Student: The target is a bacterial polymerase beta nucleotidyltransferase domain-containing protein.

Target sequence: MAIDVTTLPEVARRVVAEIKEHPKVFAIFLFGSWARGEQMPISDVDIAVLLDNPNKSDEADIGSMYSPTVDVVLFHRLPIRIQFQVLKEGQPLFVRDEEKLKEVTFQVMRQYHEMEWFYRRYFEEVLR

Starting minibinder: MKRLTPEEVRERNARRIVRFTRYALDAYLRENAGDPKATSPEGIARFLRIVVVQLYEAYFVNPQ

Computed backbone of the complex, before any changes:
Amino acid sequence: MAIDVTTLPEVARRVVAEIKEHPKVFAIFLFGSWARGEQMPISDVDIAVLLDNPNKSDEADIGSMYSPTVDVVLFHRLPIRIQFQVLKEGQPLFVRDEEKLKEVTFQVMRQYHEMEWFYRRYFEEVLR
Amino acid sequence: MKRLTPEEVRERNARRIVRFTRYALDAYLRENAGDPKATSPEGIARFLRIVVVQLYEAYFVNPQ
């Protein structure tokens, strides 16, 4: 399944261009309806930003960016299930550090597997 | 260069819970398409309870 997101709204392209200037940003992913080609004209553009060892100021710089139609989220603050989904099905818009992305991907996959194992056991114990 | 007010942040986070729950559900249904237990109303309801709590914690209990 290939999603062709050849054009983002100009506002989203400007936001991405600004974000990639931050030195700790090592990857930016498109996710949500726009990444799947299922967007409606009024749909928010969902952008996940991957930061290398950010401090509170780095998070504020990226997390304070406002646009009525572009939702800029800090990847590390998403629940692990959403992080996994972004990496698996999202579209990379920018990658500065492929090795760091591989490391984060491995860590997210491991954490997701641990979470899923835990909840599968819980449901089996609560069977009615 | 307007910063969101606390109220606007809460409203944006509420919209995130809805959108990201739908995003997660769509993937869950694809990943479990061949599993009648997982795609049953009960299976879906259990999945949604987990995801909604995780999103609520991310955006309202420990907002960032």

Tutor: All structures and binding outcomes here are computed predictions, not laboratory measurements.

Student: How does the binder mutant Arg16Val/Ala24Asn fare?

Tutor: It comes out far behind the start in the prediction. In helix 1, Arg16 forms a salt bridge with target Asp71 and hydrogen-bonds to the Val72 backbone, while Ala24 only grazes the target. The mutant cannot be placed reliably, so its contacts are unknown.

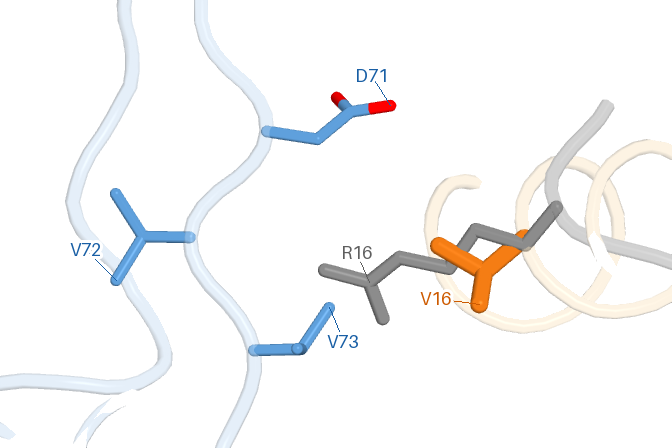
Arg16Val near target Asp71, Val72 and Val73, with the old side chain gray, the new orange and target residues blue. Throughout, dashed lines are the polar contacts of just the one model drawn; the discussion ignores those that don't recur across predictions.

Student: What about Leu4Phe/Arg12Phe?

Tutor: It is expected to hurt. Loop position 4 still touches target Tyr66, and Phe12 in helix 1 joins it, whereas Arg12 only brushes Asp71. These contacts don't explain the setback.

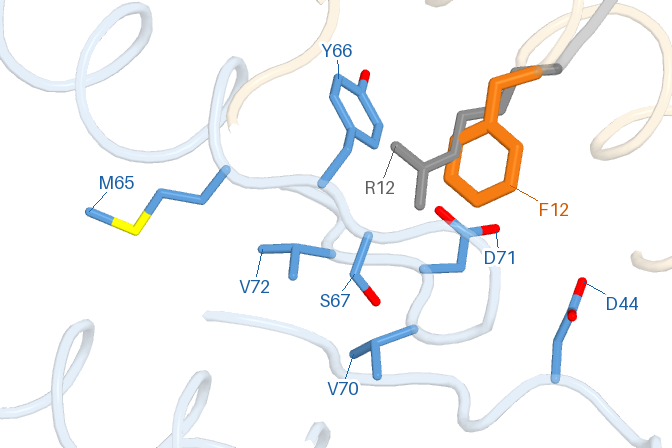
Arg12Phe near target Tyr66 and Asp71.

Student: And Ala38Leu/Arg46Leu?

Tutor: The modelled interface improves, and this becomes the template for further mutations. Loop position 38 newly reaches target Phe123. In helix 2, Arg46 touches only Phe123, but Leu46 adds target Tyr122, Val126 and Leu127. Covering this hydrophobic patch probably helps, though neither leucine can take sole credit.

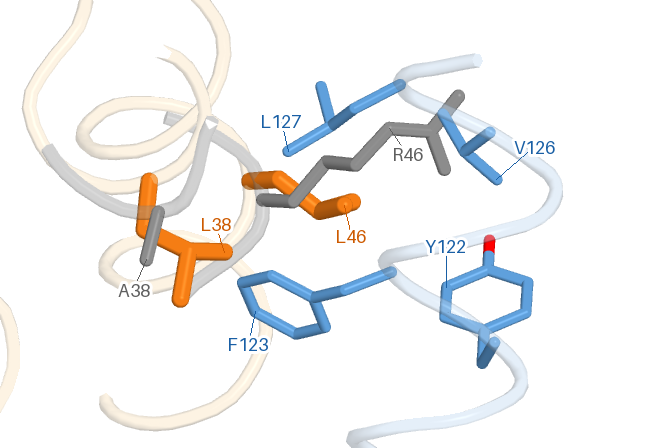
Ala38Leu/Arg46Leu near target Tyr122, Phe123, Val126 and Leu127.

Student: What does Tyr23Phe/Leu46His do?

Tutor: It is predicted to be deleterious. Without its hydroxyl, position 23 in helix 1 keeps most of its packing, but its hydrogen bonds with target Gln85 disappear. His46 hydrogen-bonds to target Tyr122 but lets go of Leu127.

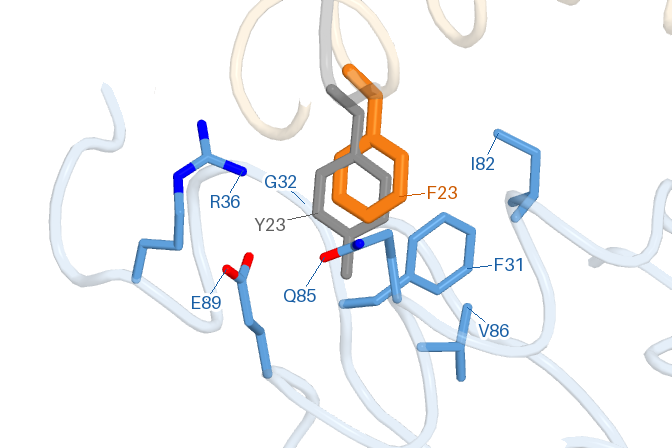
Tyr23Phe near target Phe31, Ile82 and Gln85.

Student: Phe20Val alone?

Tutor: It comes out behind in the prediction. Phe20, in helix 1, rests against target Phe31, Val73 and Leu78. Valine touches only Ile82, and is probably too short to fill this hydrophobic site.

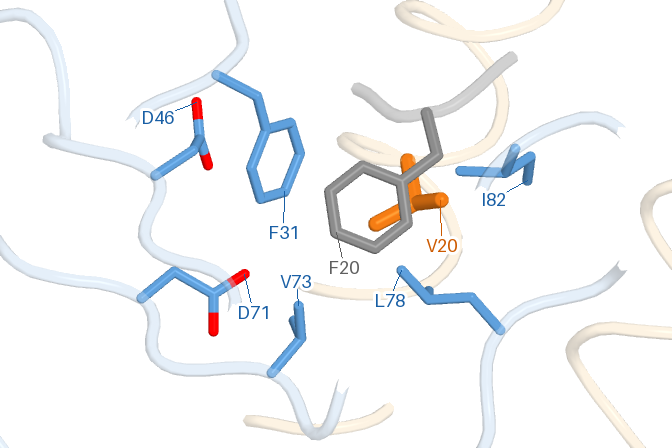
Phe20Val near target Phe31, Val73, Leu78 and Ile82.

Student: How about Tyr28Phe/Phe47Ile?

Tutor: The modelled interface deteriorates sharply. Tyr28 in helix 1 and Phe47 in helix 2 both meet target Phe123, and Phe47 also lies against Arg81. In the mutant the binder shifts, Phe28 merely skims Arg81, and Ile47 has no lasting contact.

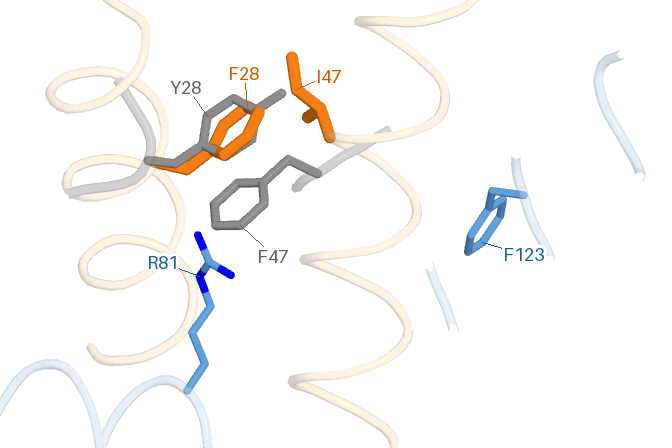
Tyr28Phe/Phe47Ile near target Arg81 and Phe123.

Student: And Leu46Tyr/Gln64Glu?

Tutor: That pair is expected to hurt. Tyr46 keeps target Phe123 but trades Tyr122, Val126 and Leu127 for Tyr119, perhaps because its ring fits the patch poorly. The binder's terminal Glu64 settles against target Arg77, which glutamine only grazes.

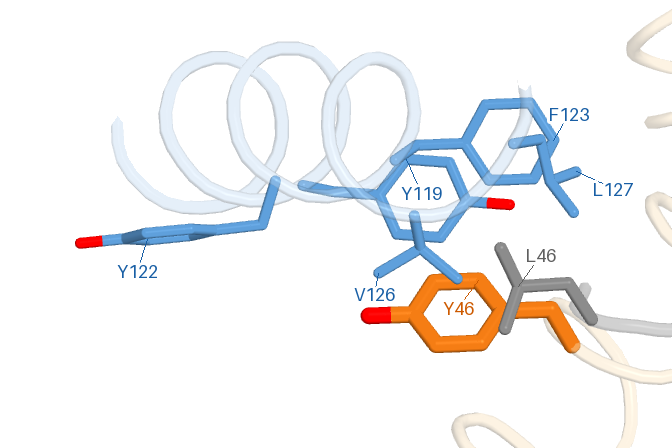
Leu46Tyr near target Tyr119, Tyr122 and Phe123.

Student: What happens with Arg12Glu/Phe47His?

Tutor: It is predicted to be severely damaging. Arg12's hydrogen bond to the target Gly63 backbone gives way to a negative charge near Asp71, a likely repulsion. His47 keeps target Arg81 but loses Phe123. Either mutation could be responsible.

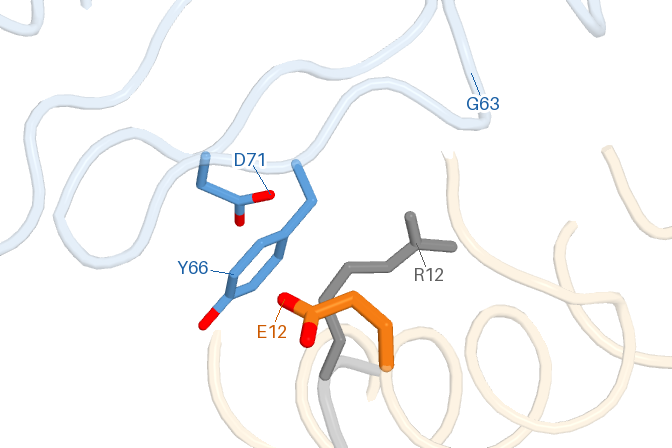
Arg12Glu near target Gly63 and Asp71.

Student: Leu46Arg/Gln54Glu?

Tutor: The modelled interface deteriorates. Glu54 in helix 2 stays on target Pro79 and adds a salt bridge with Arg81, but Arg46 retains only Phe123, which binder Tyr28 and Phe47 both leave. The lost packing apparently outweighs the new charge pair.

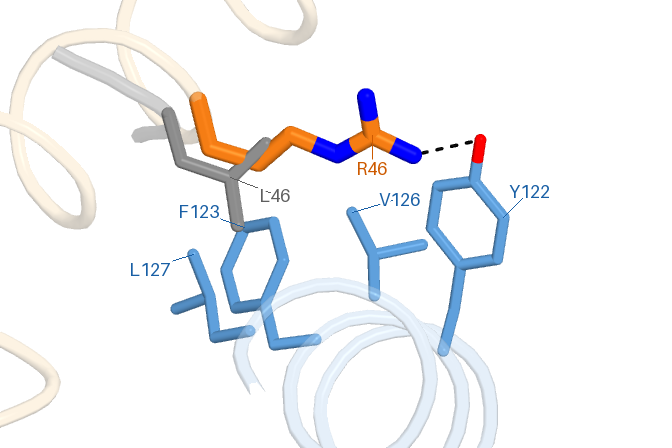
Leu46Arg near target Tyr122, Phe123, Val126 and Leu127.

Student: What about Val51Ile?

Tutor: It is predicted to be beneficial and joins the template. One carbon larger, this helix 2 side chain moves from target Arg81 to Ile82, plausibly a better hydrophobic match. Binder Leu55 also reaches Ile82, and binder Glu31 gains a salt bridge with Arg81.

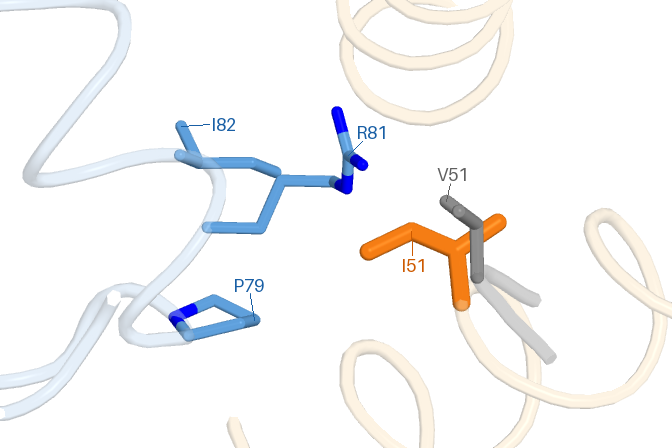
Val51Ile near target Pro79, Arg81 and Ile82.

Student: And Arg22Gly/Leu46Glu?

Tutor: It is predicted to be neutral, so the template stays. Position 22 in helix 1 has no stable target contact either way. Glu46 loses target Val126 and Leu127 but keeps Tyr122 and Phe123, and a new hydrogen bond to Tyr122 may compensate.

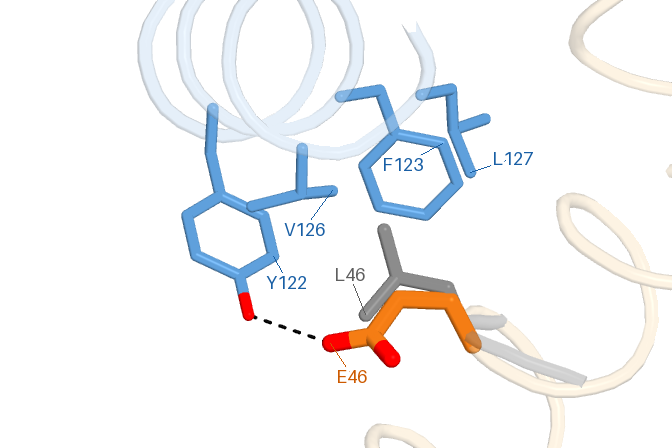
Leu46Glu near target Tyr122 and Phe123.

Student: How does Ala24Phe/Ile50Tyr do?

Tutor: It falls far behind in the prediction. Phe24 presses on target Ile82 and Gln85, which alanine hardly reaches. In helix 2, Tyr50 keeps target Tyr119 but loses Tyr122 and Phe123. Binder Phe20 and Tyr23 also shed contacts, suggesting crowding.

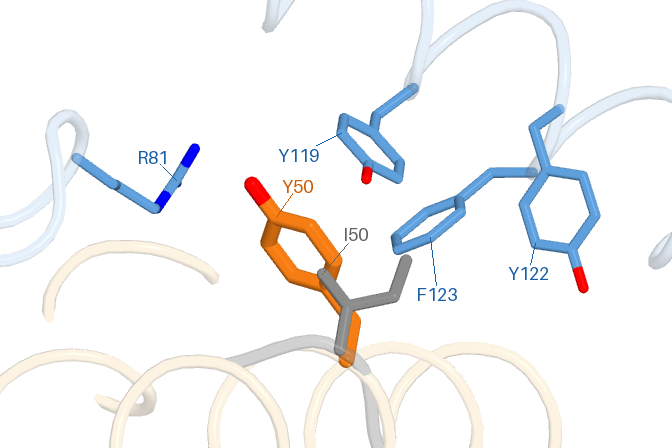
Ile50Tyr near target Tyr119, Tyr122 and Phe123.

Student: Leu4Phe/Arg16Leu?

Tutor: It is expected to hurt badly. Position 4 stays on target Tyr66. Leu16 still touches target Asp71 but cannot make arginine's salt bridge or its hydrogen bond to Val72. That is the likely cost, although Phe4 may contribute.

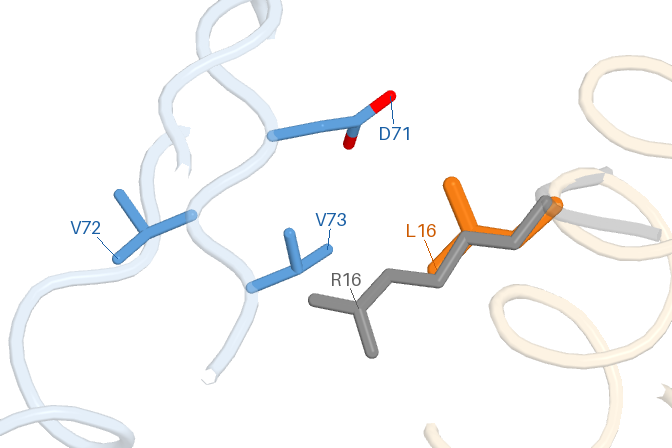
Arg16Leu near target Asp71 and Val72.

Student: What of Glu42Asp/Leu55Lys?

Tutor: This helix 2 pair is predicted to be strongly deleterious. Either acid at 42 only brushes target Leu127. Leu55 lies on target Pro79 and Ile82, whereas lysine finds no steady partner, probably because a charge suits that nonpolar surface poorly.

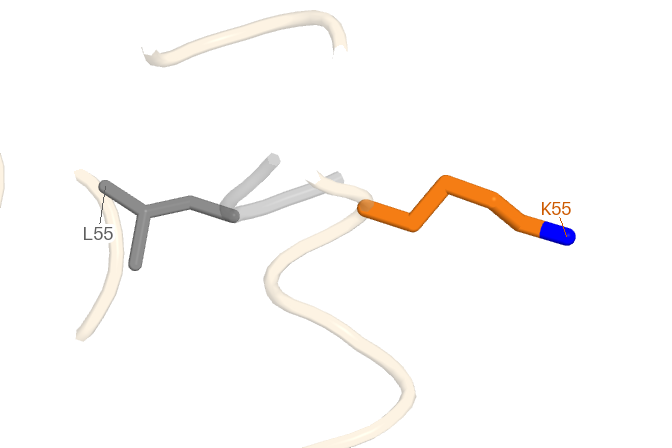
Leu55Lys, with the old binder laid onto the new pose.

Student: And Phe20Asn/Leu46Arg?

Tutor: It comes out far behind in the prediction. Polar side chains replace hydrophobic ones at two target patches, around Phe31 and Phe123. Both contacts may suffer, but there is no trustworthy pose to inspect.

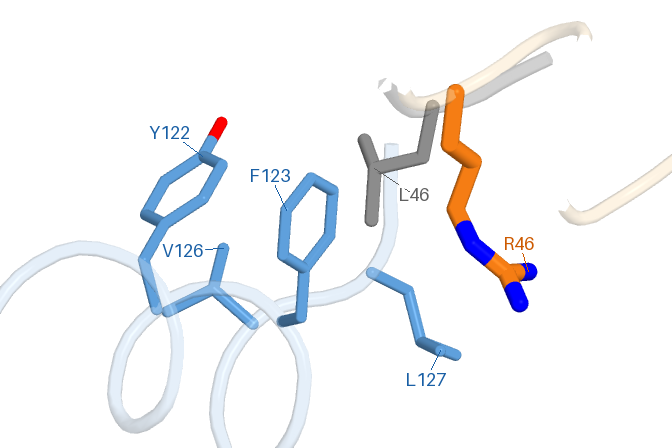
Leu46Arg near target Tyr122, Phe123, Val126 and Leu127.

Student: Phe47Leu by itself?

Tutor: It is predicted to be very damaging. Leucine loses the ring's contacts with target Arg81 and Phe123, and the binder shifts. As with isoleucine here, hydrophobicity alone seems insufficient; a broad, flat ring probably fits those neighbours better.

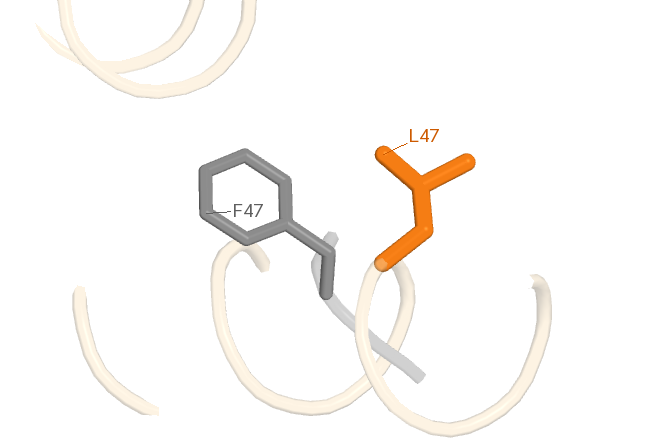
Phe47Leu, with the old binder laid onto the new pose.

Student: What about Arg12Glu/Phe20Trp?

Tutor: The modelled interface deteriorates greatly. Trp20 keeps phenylalanine's partners and adds target Ile82. However, Glu12 replaces a lightly touching arginine with an acid near target Asp71, and binder Arg16 loses its packing there. Repulsion, bulk or both could be responsible.

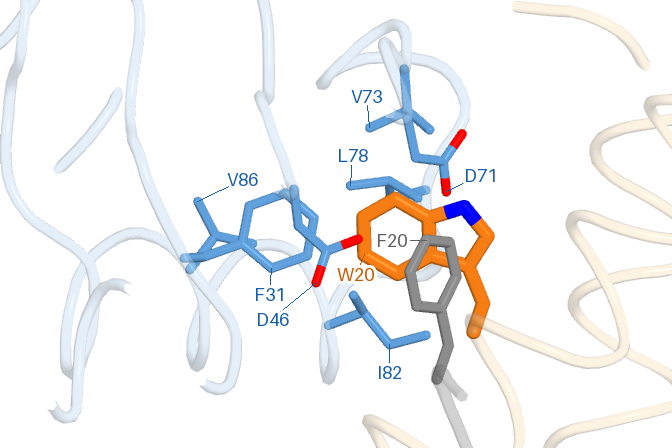
Phe20Trp near target Phe31, Val73, Leu78 and Ile82.

Student: And Phe20Leu/Val53Gly?

Tutor: It is predicted to be advantageous and becomes the template. Leu20 keeps target Phe31 and Leu78, which valine misses, and exchanges Val73 for Ile82. Binder Arg16 picks up target Val73, and Tyr23 gains Val86. Position 53 in helix 2 has no steady target contact before or after, but its contribution cannot be separated out.

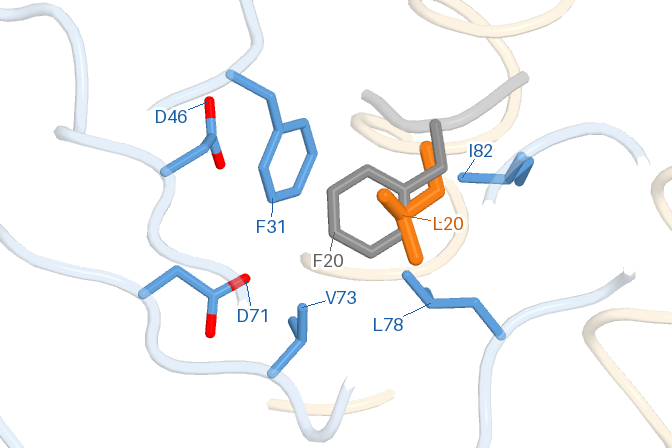
Phe20Leu near target Phe31, Leu78 and Ile82.

Student: Which design ranks highest overall?

Tutor: Phe20Leu/Ala38Leu/Arg46Leu/Val51Ile/Val53Gly, which comes out far ahead of the start in the prediction.

Its sequence: MKRLTPEEVRERNARRIVRLTRYALDAYLRENAGDPKLTSPEGIALFLRIIVGQLYEAYFVNPQ

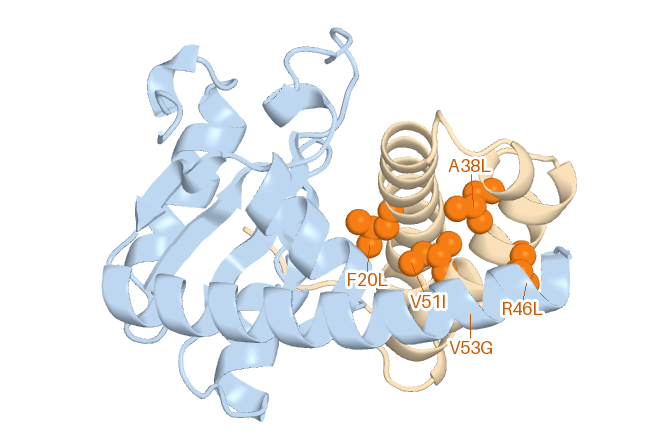
The final complex, with the target pale blue, the binder pale orange and side chains that differ from the start as orange spheres.

Student: So what does this target want from a binder?

Tutor: In helix 1, the predictions favor Arg16 against target Asp71, Tyr23 hydrogen-bonding with target Gln85, and leucine or phenylalanine at 20 to reach target Phe31 and Leu78.

Elsewhere they favor nonpolar packing: binder Leu38, Leu46 and Ile50 around target Phe123, binder Ile51 and Leu55 on target Pro79 and Ile82, and the Phe47 ring against target Arg81 and Phe123. Position 46 has some latitude, since glutamate is tolerated alongside Arg22Gly.

They disfavor valine at 20 and leucine at 47. Less certainly, because the evidence comes from paired mutations, they also disfavor losing Arg16, an acid at 12, arginine at 46, lysine at 55, and bulky rings at 24 and 50.